# Mutations in a minibinder designed against a GNAT family acetyltransferase

Target, an acetyltransferase from Streptomycetaceae: MELTFVDVKPGEPAMTAEVGPLIRALRPALTADGFAAFAAEAHDQGVVFTAALDARERYLGVATHRVLTTSRGRTLLVDDMVTALDARGAGVGTRLLAEVETRARAAGCERLELDAGVANHGAHRFYHARRMAITALHFVRELT

Starting binder, 64 residues: SAQEELLDAIEERDPNDPDEVREAVEMAERVTGPLVGEIYKDYIESRAGLNPDATDDDDEYLYA

The predicted pose of the binder on its target:
């Protein structure tokens, strides 16, 4: 499958029409208004919204990522990665991760980091098969 | 790194040999502890065809 990767910015029609629904499938508590506010603030903080498009320009996946200087090294952090449900088994996730890694290397990153939900066994297998290892536990306290 | 060495060791083992599968699971637990080791066990068993819920590695849509 041929894929094109594009960055979508707040204010572009595709952000609301295409990227939002994909991310909200991953984050079901996020409303359409909540997504719009998140996208604008995240972009101001350096988050890039990269979408995978097929030859018919259908949006098949999205990764959100940012480059950070950390005590572990210069790192590309993937905040979200999701593909269209009807595109499963087409290799979109593999291609999207490879594109993000390419961008990380081009930006001088030493590391690619992300989290997957503890119950998301399919994602764990996906990442392990691609040589990503578990190095830490992610702890959360809700403050609202 | 120890984690890269773990992945190498898992991938070097024959998933069709029950003894090698068992060795990989035990090693994962030793390297990562019982909690994280269970996540690696799921992966190791999926490579061996021992996980009925396992599918091809690109069959998900919710990743990160």
């Amino acid at each position: 499958m041929e894929l094109t990767f594009v960055d979508v910015k707040p204010g572009e029609p595709a952000m609301t029409a295409e990227v939002g629904p994909l991310i909200r499938a991953l984050r079901p508590a996020l409303t359409a208004d909540g997504f719009a506010a998140f996208a604008a603030e995240a972009h101001d903080q350096g988050v890039v919204f990269t979408a995978a498009l097929d030859a018919r320009e259908r949006y098949l996946g999205v990764a959100t990522h940012r480059v950070l200087t950390t005590s572990r090294g210069r790192t590309l952090l993937v905040d979200d990665m999701v593909t269209a449900l009807d595109a499963r088994g087409a290799g979109v996730g593999t291609r999207l991760l490879a594109e993000v890694e390419t961008r990380a290397r081009a930006a001088g990153c030493e590391r690619l980091e992300l989290d997957a939900g503890v119950a998301n066994h399919g994602a764990h297998r996906f990442y392990h098969a691609r040589r990503m290892a578990i190095t830490a536990l992610h702890f959360v306290r809700e403050l609202t | 790194s120890a984690q890269e060495e773990l992945l190498d060791a898992i991938e070097e083992r024959d998933p069709n040999d029950p003894d090698e599968v068992r060795e990989a699971v035990e090693m994962a637990e030793r390297v990562t502890g019982p909690l994280v080791g269970e996540i690696y066990k799921d992966y190791i068993e999926s490579r061996a065809g021992l996980n009925p819920d396992a599918t091809d590695d690109d069959d998900e849509y919710l990743y990160a």

The site comprised a target helix spanning His121 to Arg130, the following loop from Arg131 to Leu137, and a neighboring region around the Met81–Thr83 strand. Binder helices 1 and 3 lay against the target helix and loop, while the binder's C-terminal tail paired with the strand.

All structures and binding outcomes described here were computed, and none was measured. Each mutant was built on and compared with the best design up to that point, called the incumbent.

## 1. L7M/D8E/A54L/A64I

The L7M/D8E/A54L/A64I mutant was expected to be a weaker binder than the starting design. Originally, binder Leu7 and Asp8 engaged target Arg131, Ala54 rested against Arg125, and the Ala64 backbone hydrogen-bonded to Arg27 and Met81. The mutant could not be placed reliably. Its larger side chains may have fitted poorly, but no single mutation could be blamed.

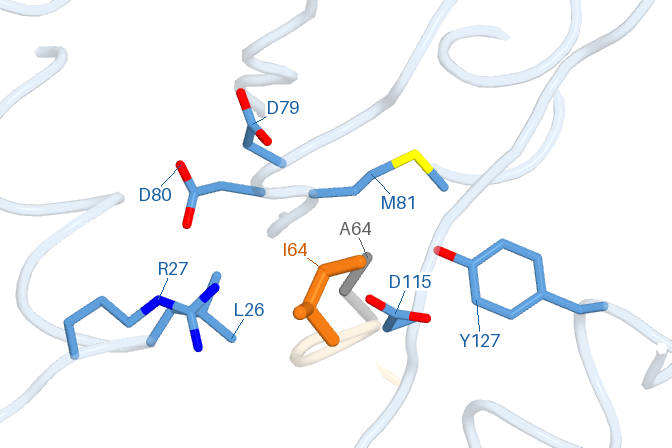
A64I near target Leu26, Arg27 and Met81, with the old side chain gray, the new one orange and target residues blue. Each close-up shows one of several predicted models, with close polar atoms joined by dashes; the discussion ignores those that don't recur across predictions.

## 2. A64S

A64S left predicted binding essentially unchanged. The terminal serine gave up alanine's backbone hydrogen bond to target Arg27, but touched Leu26 and hydrogen-bonded to Asn120 and the Met81 backbone. The exchange appeared to be an even one.

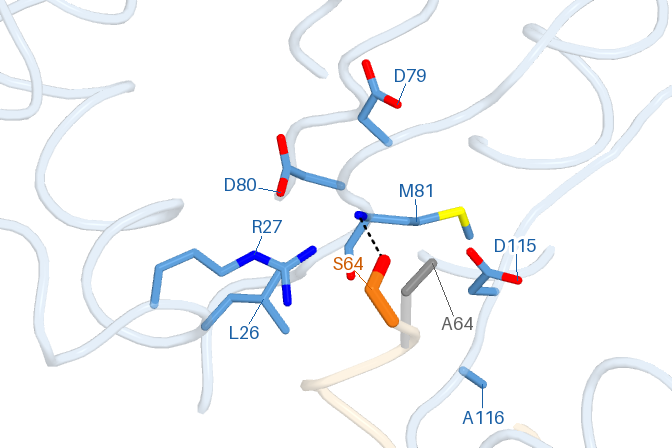
A64S beside target Leu26, Arg27 and Met81.

## 3. D53N

With D53N, the complex was predicted to be about as stable as before. Both aspartate and asparagine only grazed target Arg125, so the negative charge of this binder loop residue probably contributed little in this design.

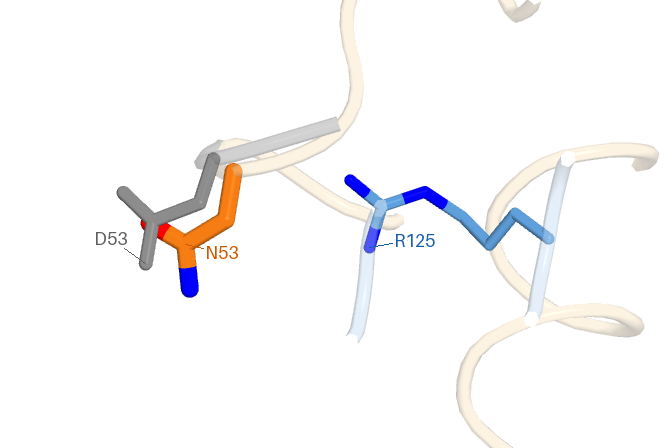
D53N and target Arg125.

## 4. E11Q

The E11Q mutant was expected to bind about as well as the incumbent. In binder helix 1, a salt bridge to target Arg131 gave way to a hydrogen bond with the His128 backbone, and binder Gln3 lost contact with Thr135. The new bond may have offset these losses.

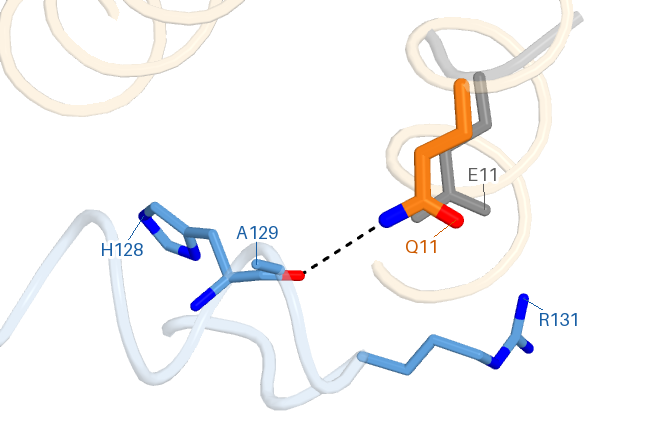
E11Q with target His128, Ala129 and Arg131.

## 5. I39Y

I39Y was predicted to stabilize the complex, and the mutant became the incumbent. Ile39, in binder helix 3, had lain against target His124 and Ile134. Tyrosine kept these contacts and reached Val118 as well, while binder Ser46 came into contact with Arg125. The longer aromatic side chain plausibly covered more of this partly hydrophobic patch.

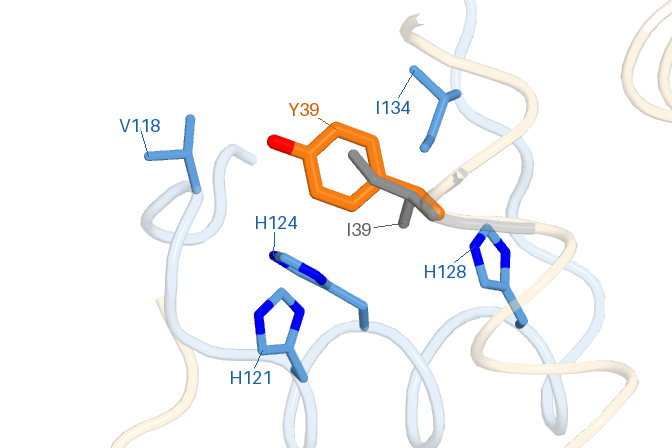
I39Y among target Val118, His124 and Ile134.

## 6. E60Q

Predicted stability was about the same after E60Q. This tail residue stayed against target Gly122 and added a hydrogen bond from its backbone to Thr83. Neither that bond nor the removal of the charge brought a clear benefit.

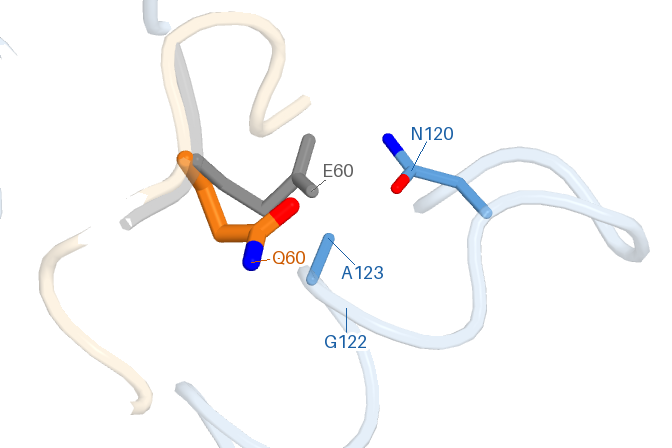
E60Q near target Asn120, Gly122 and Ala123.

## 7. E4D

E4D was predicted neither to stabilize nor to destabilize the complex. Glu4, in binder helix 1, had scarcely reached target Arg131, whereas aspartate formed a salt bridge and a backbone hydrogen bond with it. Exposed ion pairs often yield little because they compete with water, which may have applied here.

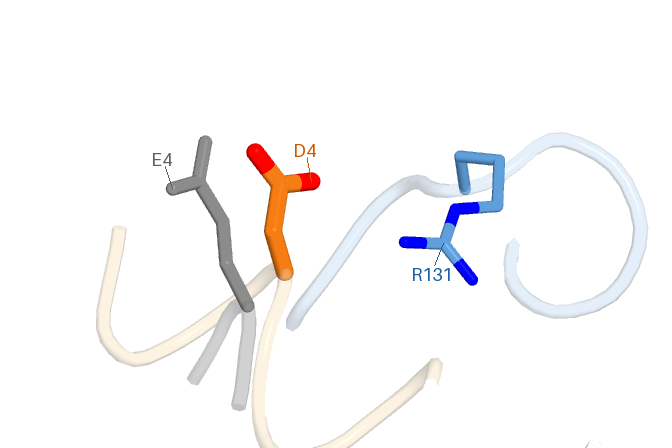
E4D and target Arg131.

## 8. L7Q

The L7Q mutant was expected to be a much weaker binder. Binder Leu7 had rested against target Arg131, and with glutamine there was no dependable model of the complex. A flexible amide was probably a poor substitute for nonpolar surface against the aliphatic part of the arginine.

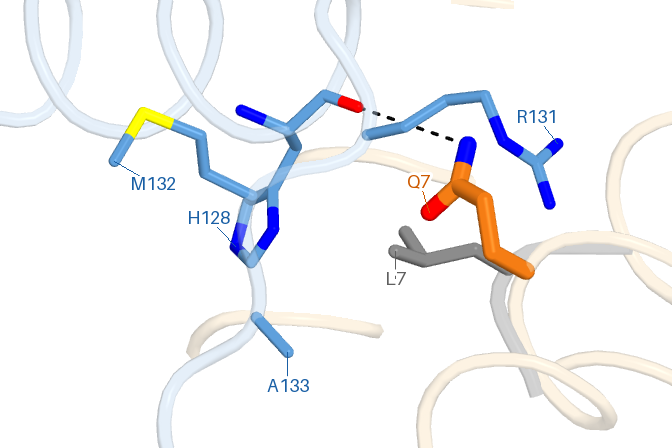
L7Q facing target His128, Arg131, Met132 and Ala133.

## 9. Y61F

Y61F made no appreciable difference to predicted binding. Binder Tyr61 had paired backbones with target Thr83 and leaned on Leu85 and Arg88, while phenylalanine retained only a glancing contact with Thr83. The contacts did not explain why this loss was tolerated.

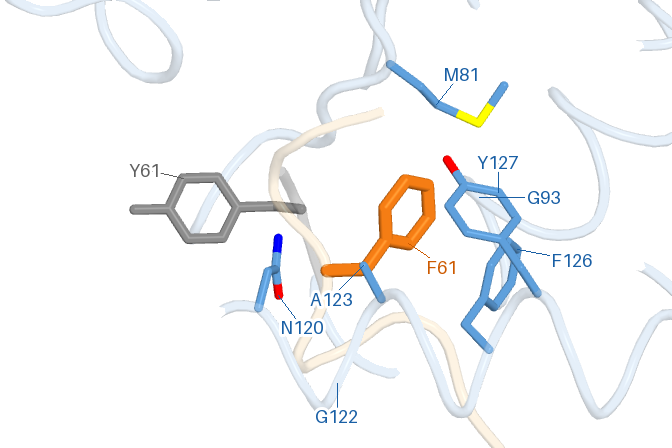
Y61F near target Met81, Gly122 and Phe126, with the old binder superposed on the new pose.

## 10. L7Y

A stronger binder was expected from L7Y, which joined I39Y in the incumbent. Where binder Leu7 had contacted only target Arg131, tyrosine lay against His128, Arg131, Met132 and Ala133, and hydrogen-bonded to His128 and the Met132 backbone. Taken with L7Q, this suggested that a polar group was useful here when carried on a large, nonpolar ring.

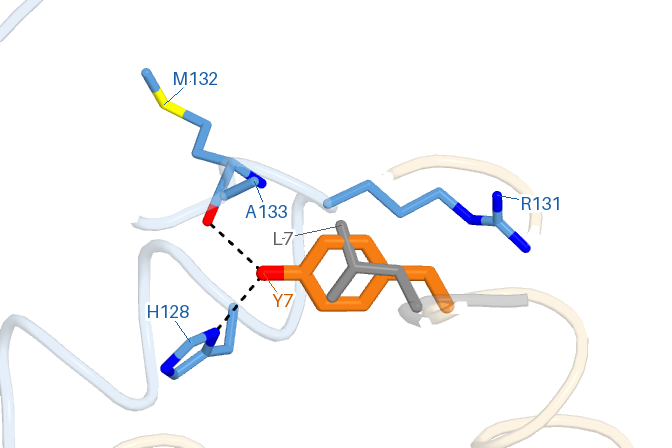
L7Y with target His128, Arg131, Met132 and Ala133.

## 11. D58N

The D58N mutant was predicted to bind much like the incumbent. Binder Asp58 had only brushed target Phe126 and Arg130, and asparagine was similarly loose near Arg88 and Gly89. With this part of the tail so lightly engaged, its charge seemed to matter little.

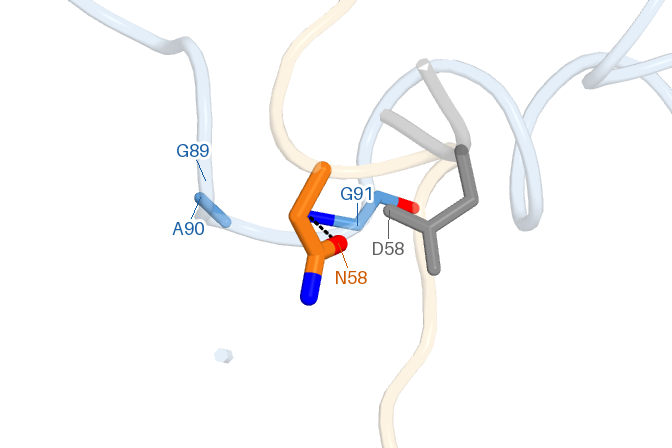
D58N beside target Gly89, Ala90 and Gly91, with the old binder superposed on the new pose.

## 12. E60Q

Introduced into the L7Y/I39Y incumbent, E60Q again left predicted stability about level. Marginal contacts with target Thr83 and Arg88 became a backbone hydrogen bond to Thr83 and contact with Gly122, and binder Asp58 gained a hydrogen bond to the Gly91 backbone. The tail looked better seated, but the mutation was not retained.

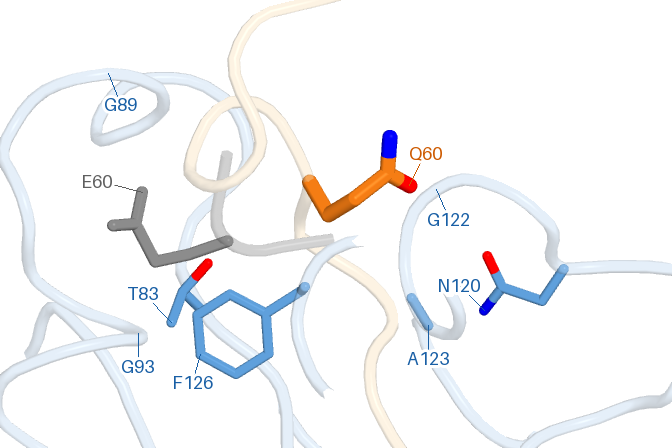
E60Q among target Thr83, Gly122 and Phe126.

## 13. L35I/Y40Q/D57N/Y63N

The combination L35I/Y40Q/D57N/Y63N was predicted to destabilize the complex severely. In binder helix 3, Leu35 had touched target Leu137, and Tyr40 had covered His128 and Ile134 while hydrogen-bonding to the Ile134 backbone. In the tail, Asp57 had skimmed Phe126 and Tyr63 had rested on Met81. No trustworthy arrangement emerged for the mutant. Loss of the aromatic rings was a plausible cause, although none of these mutations was tested alone.

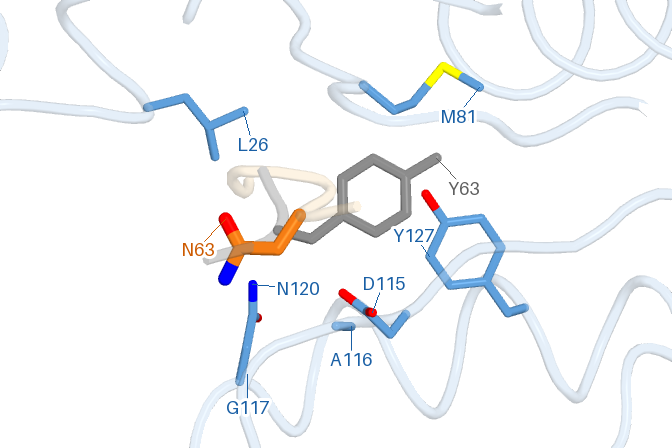
Y63N near target Leu26, Met81 and Tyr127.

## 14. V36L

V36L was expected to give a weaker binder. Valine and leucine both contacted target Ile134 from binder helix 3, so the contacts did not account for the decline. Leucine's extra length or different branching may have suited the space less well.

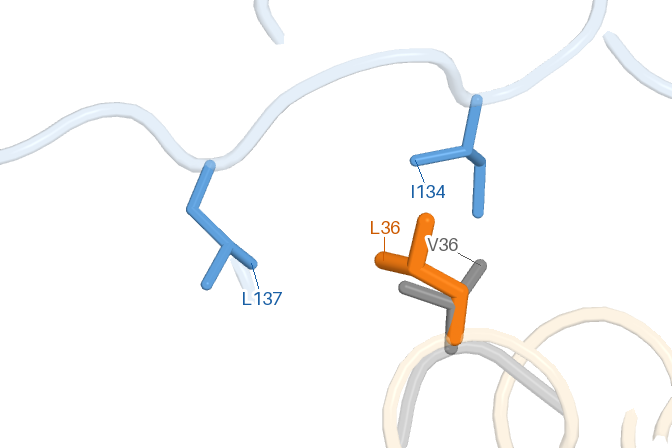
V36L next to target Ile134 and Leu137.

## 15. D59E

Lengthening an acidic tail residue with D59E had no clear effect on predicted binding. Aspartate had made slight contact with target Gly89 and Gly122, and glutamate made equally slight contact with Arg88 and Gly89, consistent with a peripheral position.

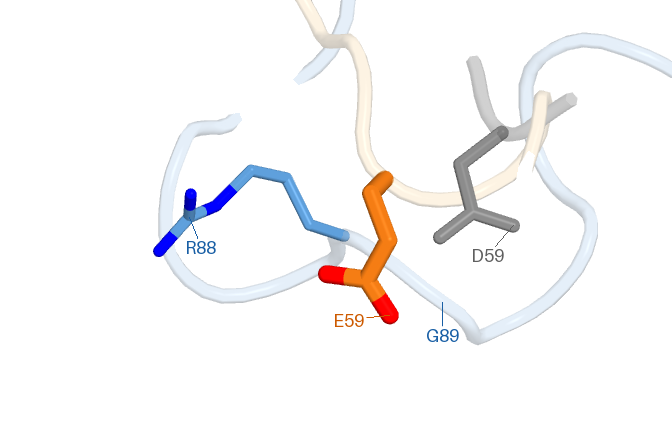
D59E near target Arg88 and Gly89.

## 16. Y43R

Y43R was predicted to destabilize the complex greatly. Tyr43, in binder helix 3, had lain across target Arg125, His128 and Ala129, and the mutant's position on the target was too uncertain to interpret. Arginine removed a flat ring and brought positive charge to an already basic surface, and either change could have been responsible.

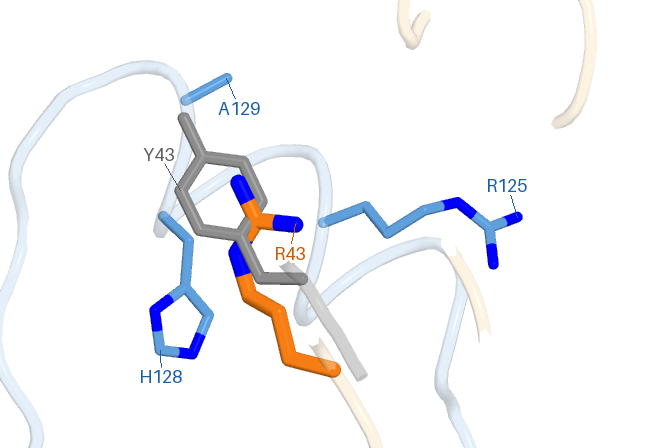
Y43R facing target Arg125, His128 and Ala129.

## 17. E4D/P52E/E60Q/A64S

The E4D/P52E/E60Q/A64S mutant was expected to be a stronger binder and became the incumbent. Binder positions 4, 60 and 64 had previously made only faint contacts. Asp4 now formed a salt bridge and a backbone hydrogen bond with target Arg131. Gln60 touched Gly122 and bonded through its backbone to Thr83, while Ser64 touched Leu26 and hydrogen-bonded to Met81 and Asn120. Neither proline nor glutamate at position 52 contacted the target persistently.

E4D, E60Q and A64S had each been neutral alone, and P52E was never isolated. Small gains may have accumulated, or replacing proline may have let the tail settle, but credit could not be assigned.

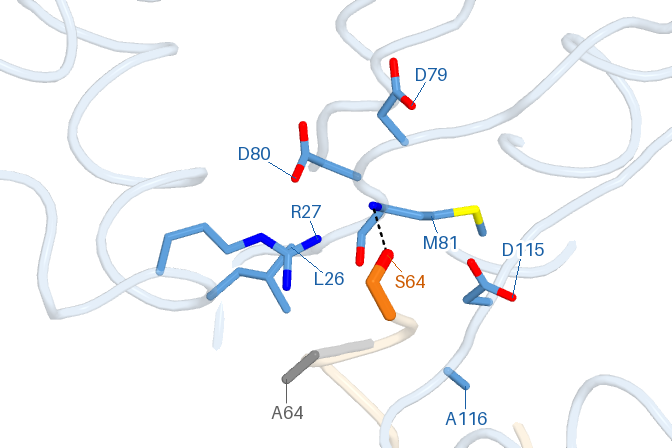
A64S beside target Leu26, Arg27 and Met81, with the old binder superposed on the new pose.

## Final design and the preferences of the target

The best design carried E4D/L7Y/I39Y/P52E/E60Q/A64S. It was expected to be a far stronger binder than the starting design, and its interface was modelled with confidence.

Final binder: SAQDELYDAIEERDPNDPDEVREAVEMAERVTGPLVGEYYKDYIESRAGLNEDATDDDDQYLYS

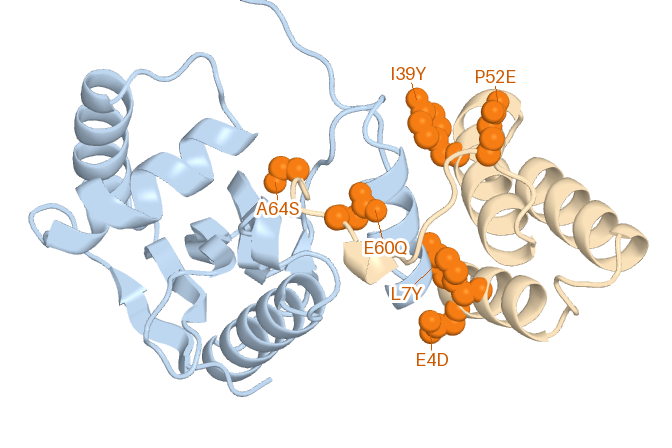
The final complex, with the target pale blue, the binder pale orange and side chains that differ from the start as orange spheres.

The predictions favored aromatic side chains along the target surface from His124 to Ile134. Tyrosine was preferred at binder position 7, where it combined broad contact with hydrogen bonds, and at position 39, against His124 and Ile134. Tyr43 appeared important over Arg125, His128 and Ala129. Tyr40 also occupied this surface, though it was never varied alone. Beside Ile134, position 36 favored compact valine, and Leu35 met Leu137.

Acidic binder residues complemented the target's arginines: Asp4, Asp8 and Glu11 at Arg131, Asp42 and Asp53 at Arg125, and Asp57 and Asp58 at Arg130. Individual charges seemed less decisive, since amides at 11, 53 and 58 were tolerated in earlier designs. The tail, from Gln60 to Ser64, was held largely by backbone hydrogen bonds to target Met81, Thr83 and Asn120, with Tyr63 against Met81 and Phe126, and it accepted several conservative substitutions.

The predictions argued against glutamine at binder position 7, arginine at 43 and leucine at 36, and, less directly, against replacing Tyr40 and Tyr63 with small amides.